Side-chain replacements in a nanobody against a DUF4911 protein

The target is a DUF4911 domain-containing protein from Oxalobacteraceae.

Target sequence: MHAFFHTRSAQSQHRARPPRPRACLMQLTVDSHAVTALRALVMRTCGDAMEFMRVEACDHGARVRVWLCVSRALAVQVMEAVMRALPGAEFGRLTPLAVRGAA

Starting nanobody, numbered sequentially along the chain: EVQLVESGGGLVQPGGSLTLSCAASGSNFYNYDMAWYRQAPGKKRELVAGIYGEDFLIYMDSVKGRFTISRDNAKNSVYLQMNSLRAEDTAVYYCTADEPHSNAPDSKTYWGQGTLVTVSS

Co-folded model of the target and the binder:
Amino acid sequence: MHAFFHTRSAQSQHRARPPRPRACLMQLTVDSHAVTALRALVMRTCGDAMEFMRVEACDHGARVRVWLCVSRALAVQVMEAVMRALPGAEFGRLTPLAVRGAA
Amino acid sequence: EVQLVESGGGLVQPGGSLTLSCAASGSNFYNYDMAWYRQAPGKKRELVAGIYGEDFLIYMDSVKGRFTISRDNAKNSVYLQMNSLRAEDTAVYYCTADEPHSNAPDSKTYWGQGTLVTVSS
């Protein structure tokens, strides 16, 4: 078994690297009662650097699933803030997103 | 599919140490984000530590400096070294694996059955 991670460097090698960090999509799930606190945390952490935030009720309205499109560094900062402030939150995978103009 | 089996829980005195292990079955283990959650009686399940992406380790504040998460991709295993254990660390500990979906950014989370850690004097 080799320790290996997937990379999208093939597209980067064809073009000059963009100066901006790549976006990723972070999924998290919180109790519905925590949505206002979560929005405040995300706004405080990300501000104008967030690409989008999508919110969907789940578990018969008892919980809320959230997708954040931000840089990887901001996603990590959000995770740390949420762990500190909102116990019970669950975190999905951090998924890298393709840069526009890549195949 | 991934199946996760935790082991290494038990009874330990405050200040003691335990190592939890999580054996994963299935292909593409190296692609999964791996984490440990815990749930104490009457409390919500909470993230304790995780390995996200290629090199990022995350810890809840109360365990930083005491707990260490690690993975061994050759053995399809994740570990949680727990040192300087406190009564408040008493919980059932669960290993998780987050799988990417092929066409969607949504993750699918697999959970183990849990292993009990009891810290009591």
């Amino acid at each position: 078994m080799h320790a290996f991670f997937h990379t999208r460097s093939a597209q980067s090698q064809h073009r000059a690297r963009p100066p901006r960090p790549r976006a990723c999509l972070m999924q998290l799930t919180v109790d519905s009662h925590a949505v206002t606190a979560l929005r405040a945390l995300v706004m405080r952490t990300c501000g104008d650097a967030m690409e989008f935030m999508r919110v969907e009720a789940c578990d018969h309205g008892a919980r809320v699933r959230v997708w954040l499109c931000v840089s990887r560094a901001l996603a990590v900062q959000v995770m740390e803030a949420v762990m500190r402030a909102l116990p019970g939150a669950e975190f999905g995978r951090l998924t890298p997103l393709a840069v526009r103009g890549a195949a | 599919e991934v199946q996760l089996v935790e082991s290494g829980g038990g009874l330990v005195q405050p200040g003691g140490s335990l190592t939890l292990s999580c054996a994963a079955s299935g292909s593409n283990f190296y692609n999964y984000d791996m984490a440990w959650y815990r749930q104490a009686p009457g409390k919500k399940r909470e993230l304790v530590a995780g390995i996200y992406g290629e090199d990022f380790l995350i810890y809840m504040d109360s365990v930083k400096g005491r707990f260490t998460i690690s993975r061994d991709n050759a053995k399809n295993s994740v570990y949680l070294q727990m040192n300087s254990l406190r009564a408040e660390d008493t919980a059932v500990y669960y290993c998780t694996a987050d799988e990417p979906h092929s066409n969607a950014p949504d993750s699918k989370t697999y959970w183990g059955q849990g292993t009990l850690v009891t810290v009591s004097s």

All structures and binding effects here are computed rather than measured, and may be mistaken.

Does Asp98Ser compromise binding relative to the starting design?

Prediction: No, it is a large improvement, and this variant becomes the template, the best design so far. In CDR3, Asp98 lies against target Gly92 and Arg93. Serine keeps the Arg93 contact, while binder Asp106 gains one with target Arg65. A small, neutral side chain may fit more easily against this strand.

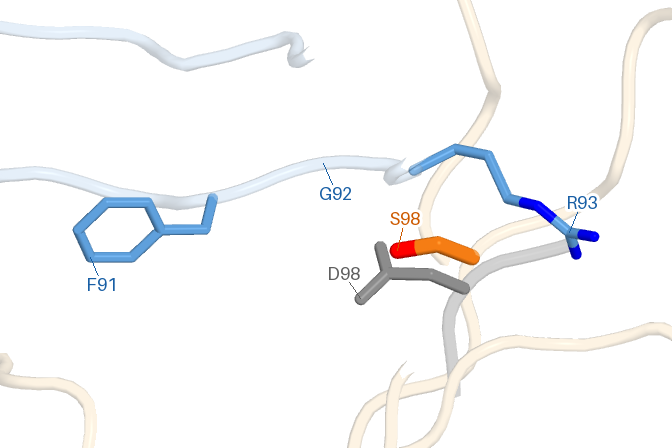
Asp98Ser, with the old side chain gray, the new one orange, and target Phe91, Gly92 and Arg93 blue. Each close-up shows one of several predicted models, with close polar atoms joined by dashes; the description keeps to bonds found in a majority of the models.

Were the binder to carry Tyr52Val, how would it fare against the target?

Prediction: Likely far worse than the template. In CDR2, Tyr52 rests on target Met79 and Leu94, bridging a helix and a strand. With valine, no reliable binding mode emerges, perhaps because it is too short to span this hydrophobic patch.

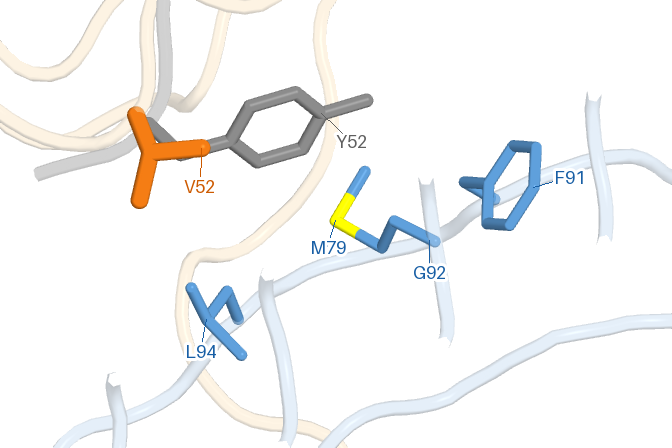
Tyr52Val overlaid on the template's pose, with target Met79, Phe91, Gly92 and Leu94.

Does Tyr52Met render the binder less effective?

Prediction: Yes, far less effective. Methionine is long and hydrophobic, yet this variant cannot be placed on the target with confidence. A flexible chain may be a poor substitute for a flat ring against target Met79 and Leu94.

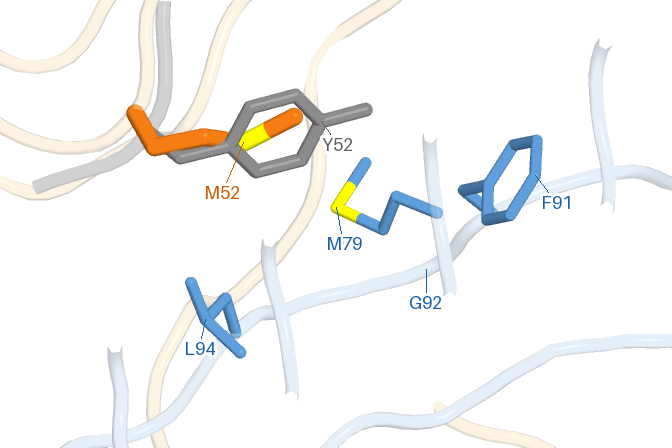
Tyr52Met overlaid on the template's pose, with target Met79, Phe91, Gly92 and Leu94.

Does Pro105Phe compromise binding relative to the template?

Prediction: No, it is an improvement, and it is carried forward. In CDR3, Pro105 makes a backbone hydrogen bond to target Trp67. Phenylalanine instead nestles against target Leu25, Phe52, Arg54 and Trp67. Covering this largely hydrophobic patch seems to outweigh losses nearby: binder Asp106 gives up its packing and salt bridge with target Arg65, and binder Ser107 its backbone hydrogen bond to target Gln27.

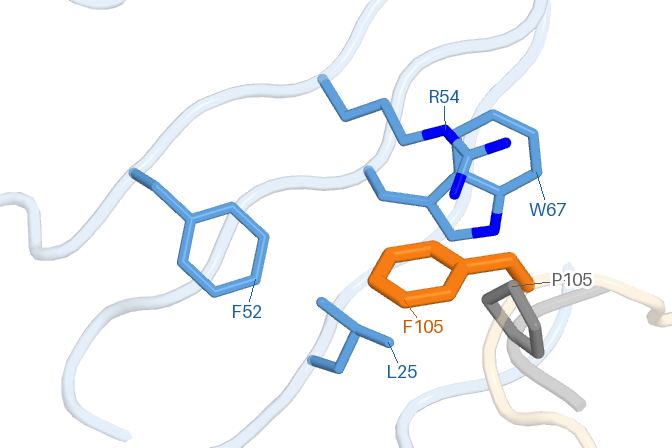
Pro105Phe with target Leu25, Phe52, Arg54 and Trp67.

How would the binder fare with Ser98Arg?

Prediction: Likely far worse than the template, in which Ser98 touches target Gly92 and Arg93. Arginine keeps both contacts and adds a hydrogen bond to target Gln27, so lost contacts are not the explanation. Its bulk, or its positive charge beside Arg93, may be responsible.

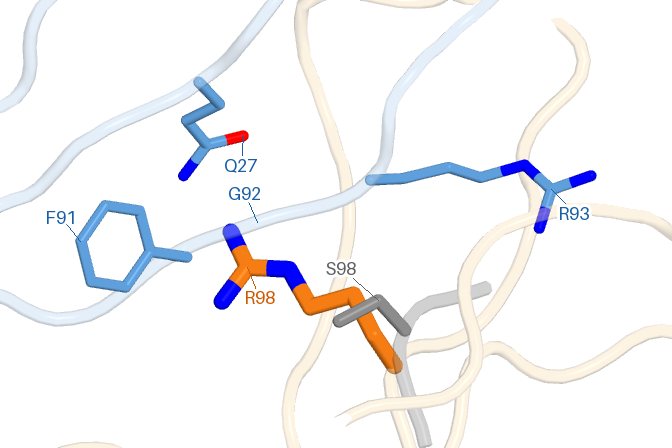
Ser98Arg with target Gln27, Phe91, Gly92 and Arg93.

Does Asp33Tyr make the binder less effective?

Prediction: Yes, far less effective. In CDR1, Asp33 sits against target Arg93, forms a salt bridge with it, and hydrogen-bonds to the backbone of target Leu94. Tyrosine retains only the packing, which suggests that the carboxylate's polar interactions are what matter here.

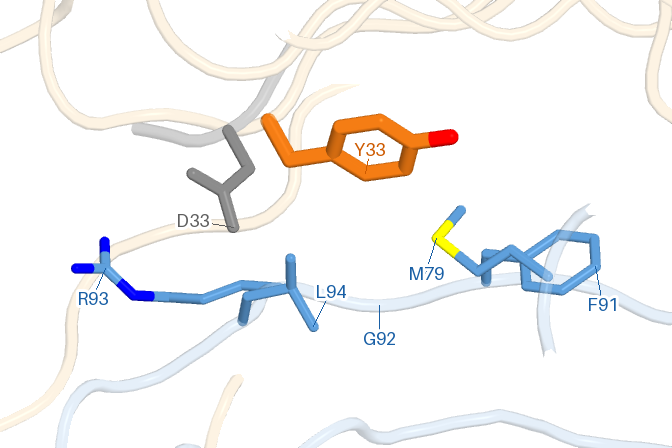
Asp33Tyr with target Met79, Phe91, Gly92, Arg93 and Leu94.

Does Thr109Tyr compromise binding?

Prediction: Yes, severely. Thr109, in CDR3, only grazes target Gly92, and with tyrosine the modelled complex becomes uncertain. So slight a contact explains little, though a large ring might crowd the strand or disturb the binder's own loop.

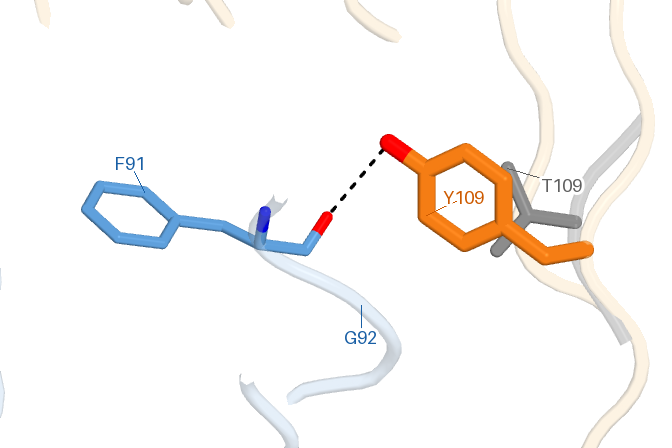
Thr109Tyr with target Phe91 and Gly92.

Were the binder to carry Tyr52His, how would it fare?

Prediction: Likely far worse than the template. Histidine preserves a ring at this CDR2 position, but the variant finds no convincing placement. Being smaller and more polar than tyrosine, it probably covers target Met79 and Leu94 poorly.

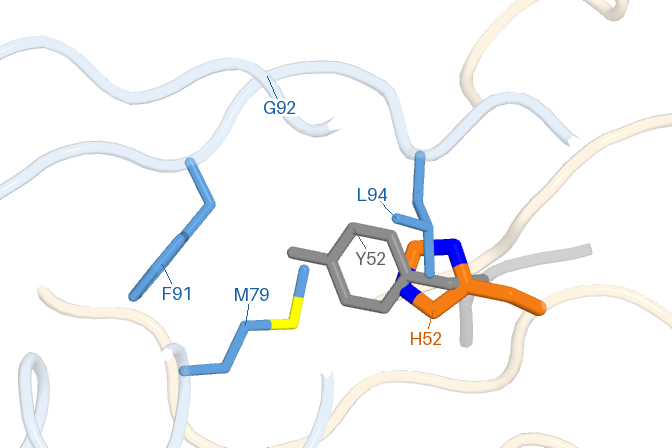
Tyr52His overlaid on the template's pose, with target Met79, Phe91, Gly92 and Leu94.

Does Ile58Leu render the binder less effective?

Prediction: Yes, less effective. In CDR2, Ile58 leans on the target helix at Met79, Glu80 and Met83. Leucine keeps both methionines but loses Glu80. The side chains are equal in size, so the position of the branch probably determines the fit.

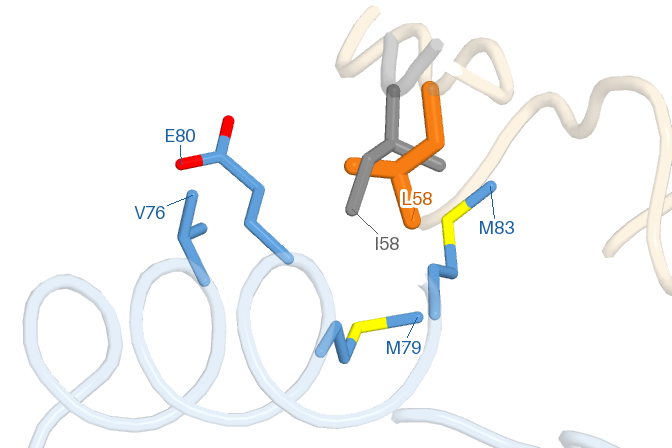
Ile58Leu with target Val76, Met79, Glu80 and Met83.

Does Phe56Gly compromise binding relative to the template?

Prediction: No, it is an improvement, and it joins the template. In CDR2, Phe56 contacts target Arg72, Val76 and Met79. Glycine merely brushes Arg72, and binder Ile58 also loses touch with target Glu80. The contacts do not explain the gain. Glycine may let the loop adopt a turn that is strained with a side chain present.

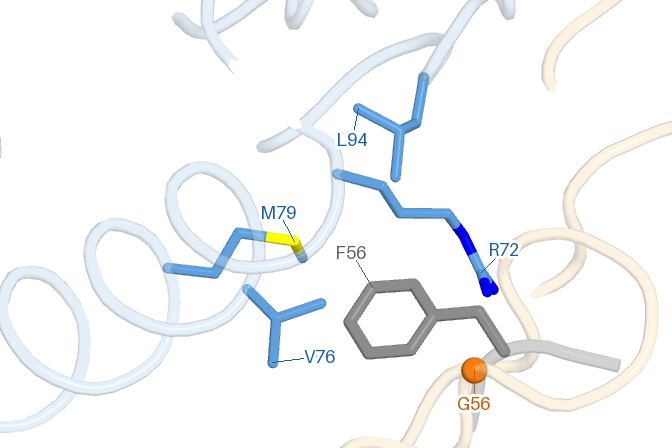
Phe56Gly with target Arg72, Val76, Met79 and Leu94.

How would a binder carrying Ile58Tyr fare?

Prediction: Likely far worse than the template, where Ile58 now lies against target Val76 and Met83. Tyrosine leaves the binding mode unresolved. Taken with the leucine variant, this suggests a snug space on the helix that suits a compact, beta-branched side chain.

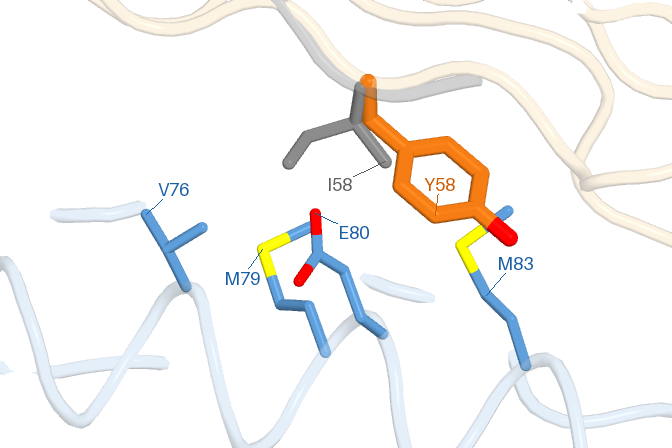
Ile58Tyr overlaid on the template's pose, with target Val76, Met79, Glu80 and Met83.

Does Asn31Asp make the binder less effective?

Prediction: No, about equally effective, and the template keeps asparagine. This CDR1 residue hydrogen-bonds to target Arg93 through its backbone, and aspartate does the same. That is probably why the change of side chain matters little.

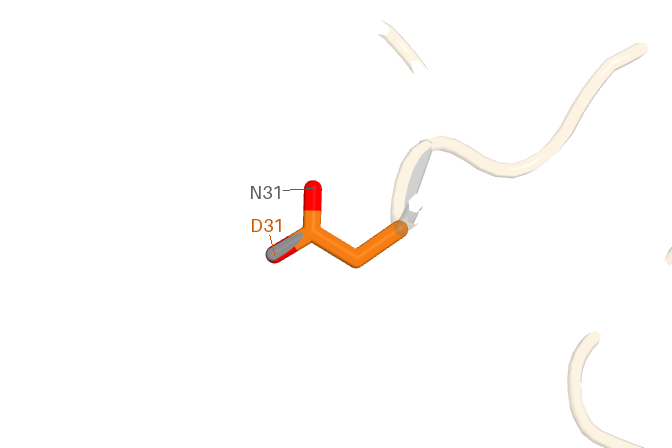
Asn31Asp, with no target residue near enough to be drawn.

Does Tyr59Ile compromise binding?

Prediction: Yes, by a wide margin. Tyr59, in CDR2, has only a glancing contact with target Met83, yet the isoleucine variant has no dependable bound position. The contact does not account for this; the tyrosine may instead support the binder's own structure.

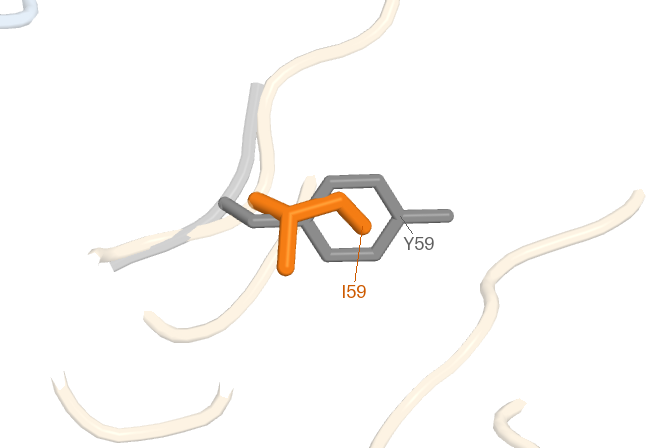
Tyr59Ile overlaid on the template's pose, with no target residue near enough to be drawn.

Were the binder to carry Phe105Ile, how would it fare?

Prediction: Likely far worse than the template. Isoleucine touches target Trp67 and makes a backbone hydrogen bond to it, but loses target Leu25, Phe52 and Arg54. Binder Ser98 and Ala104 also lose their packing against target Arg93 and Thr95, respectively. A new salt bridge from binder Lys64 to target Glu80 and a restored backbone hydrogen bond from binder Ser107 to target Gln27 apparently cannot replace the ring's broad coverage.

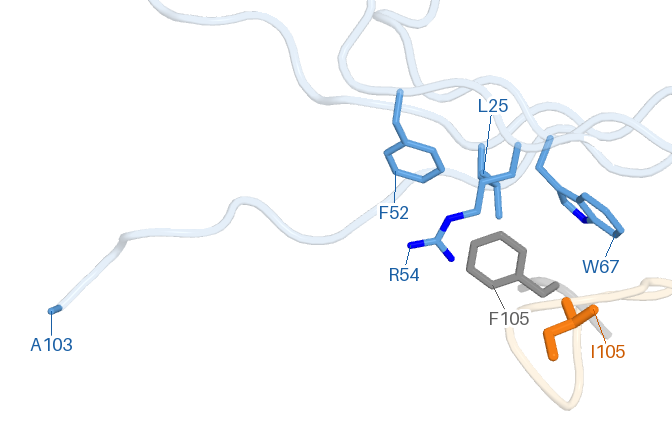
Phe105Ile with target Leu25, Phe52, Arg54 and Trp67.

Does Asp55Gly render the binder less effective?

Prediction: Yes, far less effective. In CDR2, Asp55 forms a salt bridge with target Arg72, and with glycine the complex cannot be modelled confidently. The cause could be the lost negative charge, or too much flexibility next to binder Gly56.

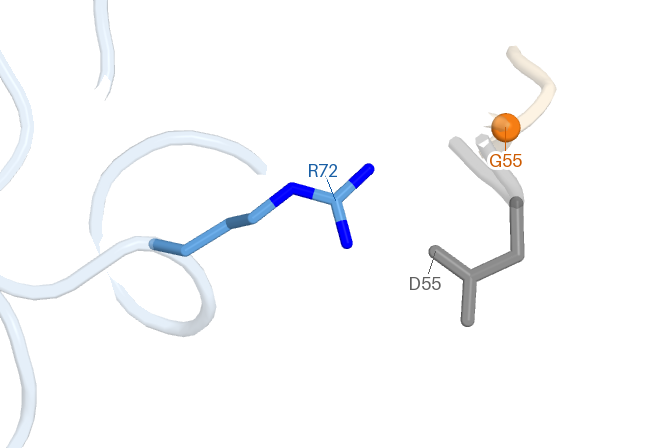
Asp55Gly overlaid on the template's pose, with target Arg72.

Does Gly56Arg compromise binding?

Prediction: Yes, severely. Where glycine skims target Arg72, arginine finds no consistent partner, and the binder shifts on the target. Binder Tyr37, Lys44 and Ser98 lose their packing against target Glu90, Pro87 and Gly92, respectively. Repulsion from Arg72 or a strained CDR2 turn may drive the move.

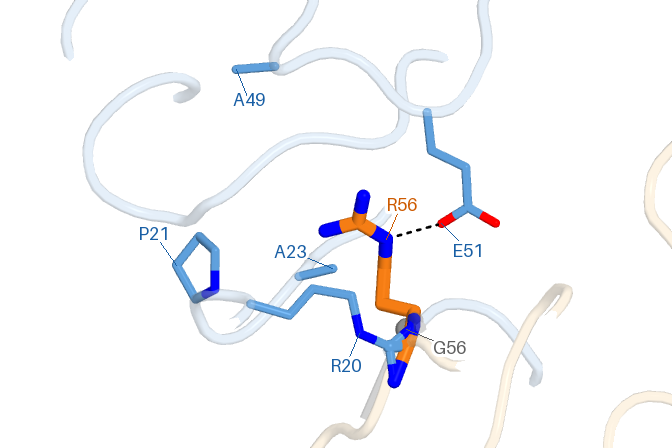
Gly56Arg with the template overlaid on the variant's pose, beside target Arg20, Pro21, Ala23, Ala49 and Glu51.

How would the binder fare with Asp55Glu?

Prediction: Likely on par with the template, which keeps aspartate. Glutamate trades the salt bridge with target Arg72 for a faint contact. That bridge therefore seems dispensable, and a nearby negative charge, or simply a backbone less flexible than glycine's, may be enough.

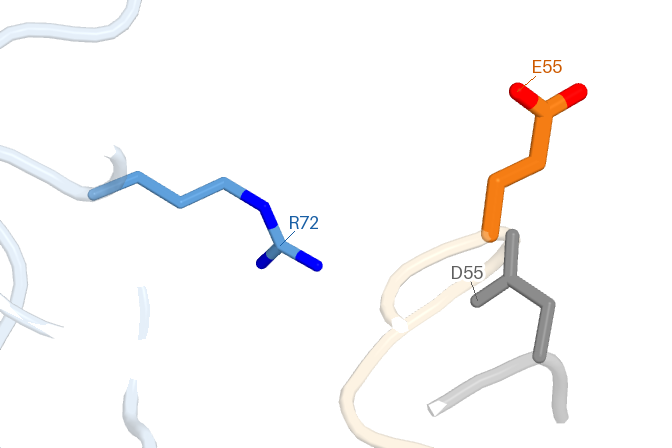
Asp55Glu with target Arg72.

The best design overall carries Phe56Gly/Asp98Ser/Pro105Phe and is predicted to bind far better than the starting nanobody.

Its sequence: EVQLVESGGGLVQPGGSLTLSCAASGSNFYNYDMAWYRQAPGKKRELVAGIYGEDGLIYMDSVKGRFTISRDNAKNSVYLQMNSLRAEDTAVYYCTASEPHSNAFDSKTYWGQGTLVTVSS

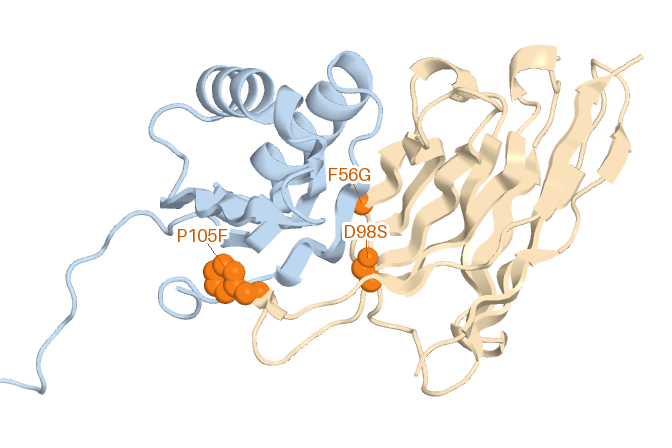
The whole final complex, with the target pale blue, the binder pale orange, and the side chains that differ from the start as orange spheres.

Against this target, the predictions favor a binder that engages the Glu90 to Thr95 strand, the neighboring helix and the patch around Trp67. Along the strand, they favor binder Asp33 paired with target Arg93, and a small, neutral serine at binder position 98. On the patch, they favor the aromatic ring of binder Phe105. Toward the helix, CDR2 does best with tyrosine at 52, an acidic residue at 55, glycine at 56 and isoleucine at 58.

The modelled interface also draws on framework residues that no variant tests. Binder Tyr37 hydrogen-bonds to the backbone of target Phe91, and binder Leu47 rests on target Met83 and Phe91. Binder Lys44, Arg45 and Asp61 form salt bridges with target Asp31, Glu90 and Arg84, respectively.

In the binder, the predictions disfavor arginine at 56 or 98, both near target arginines, as well as tyrosine at 33, 58 or 109 and glycine at 55. They also argue against giving up Tyr52, Phe105 or Tyr59, even though the last hardly touches the target.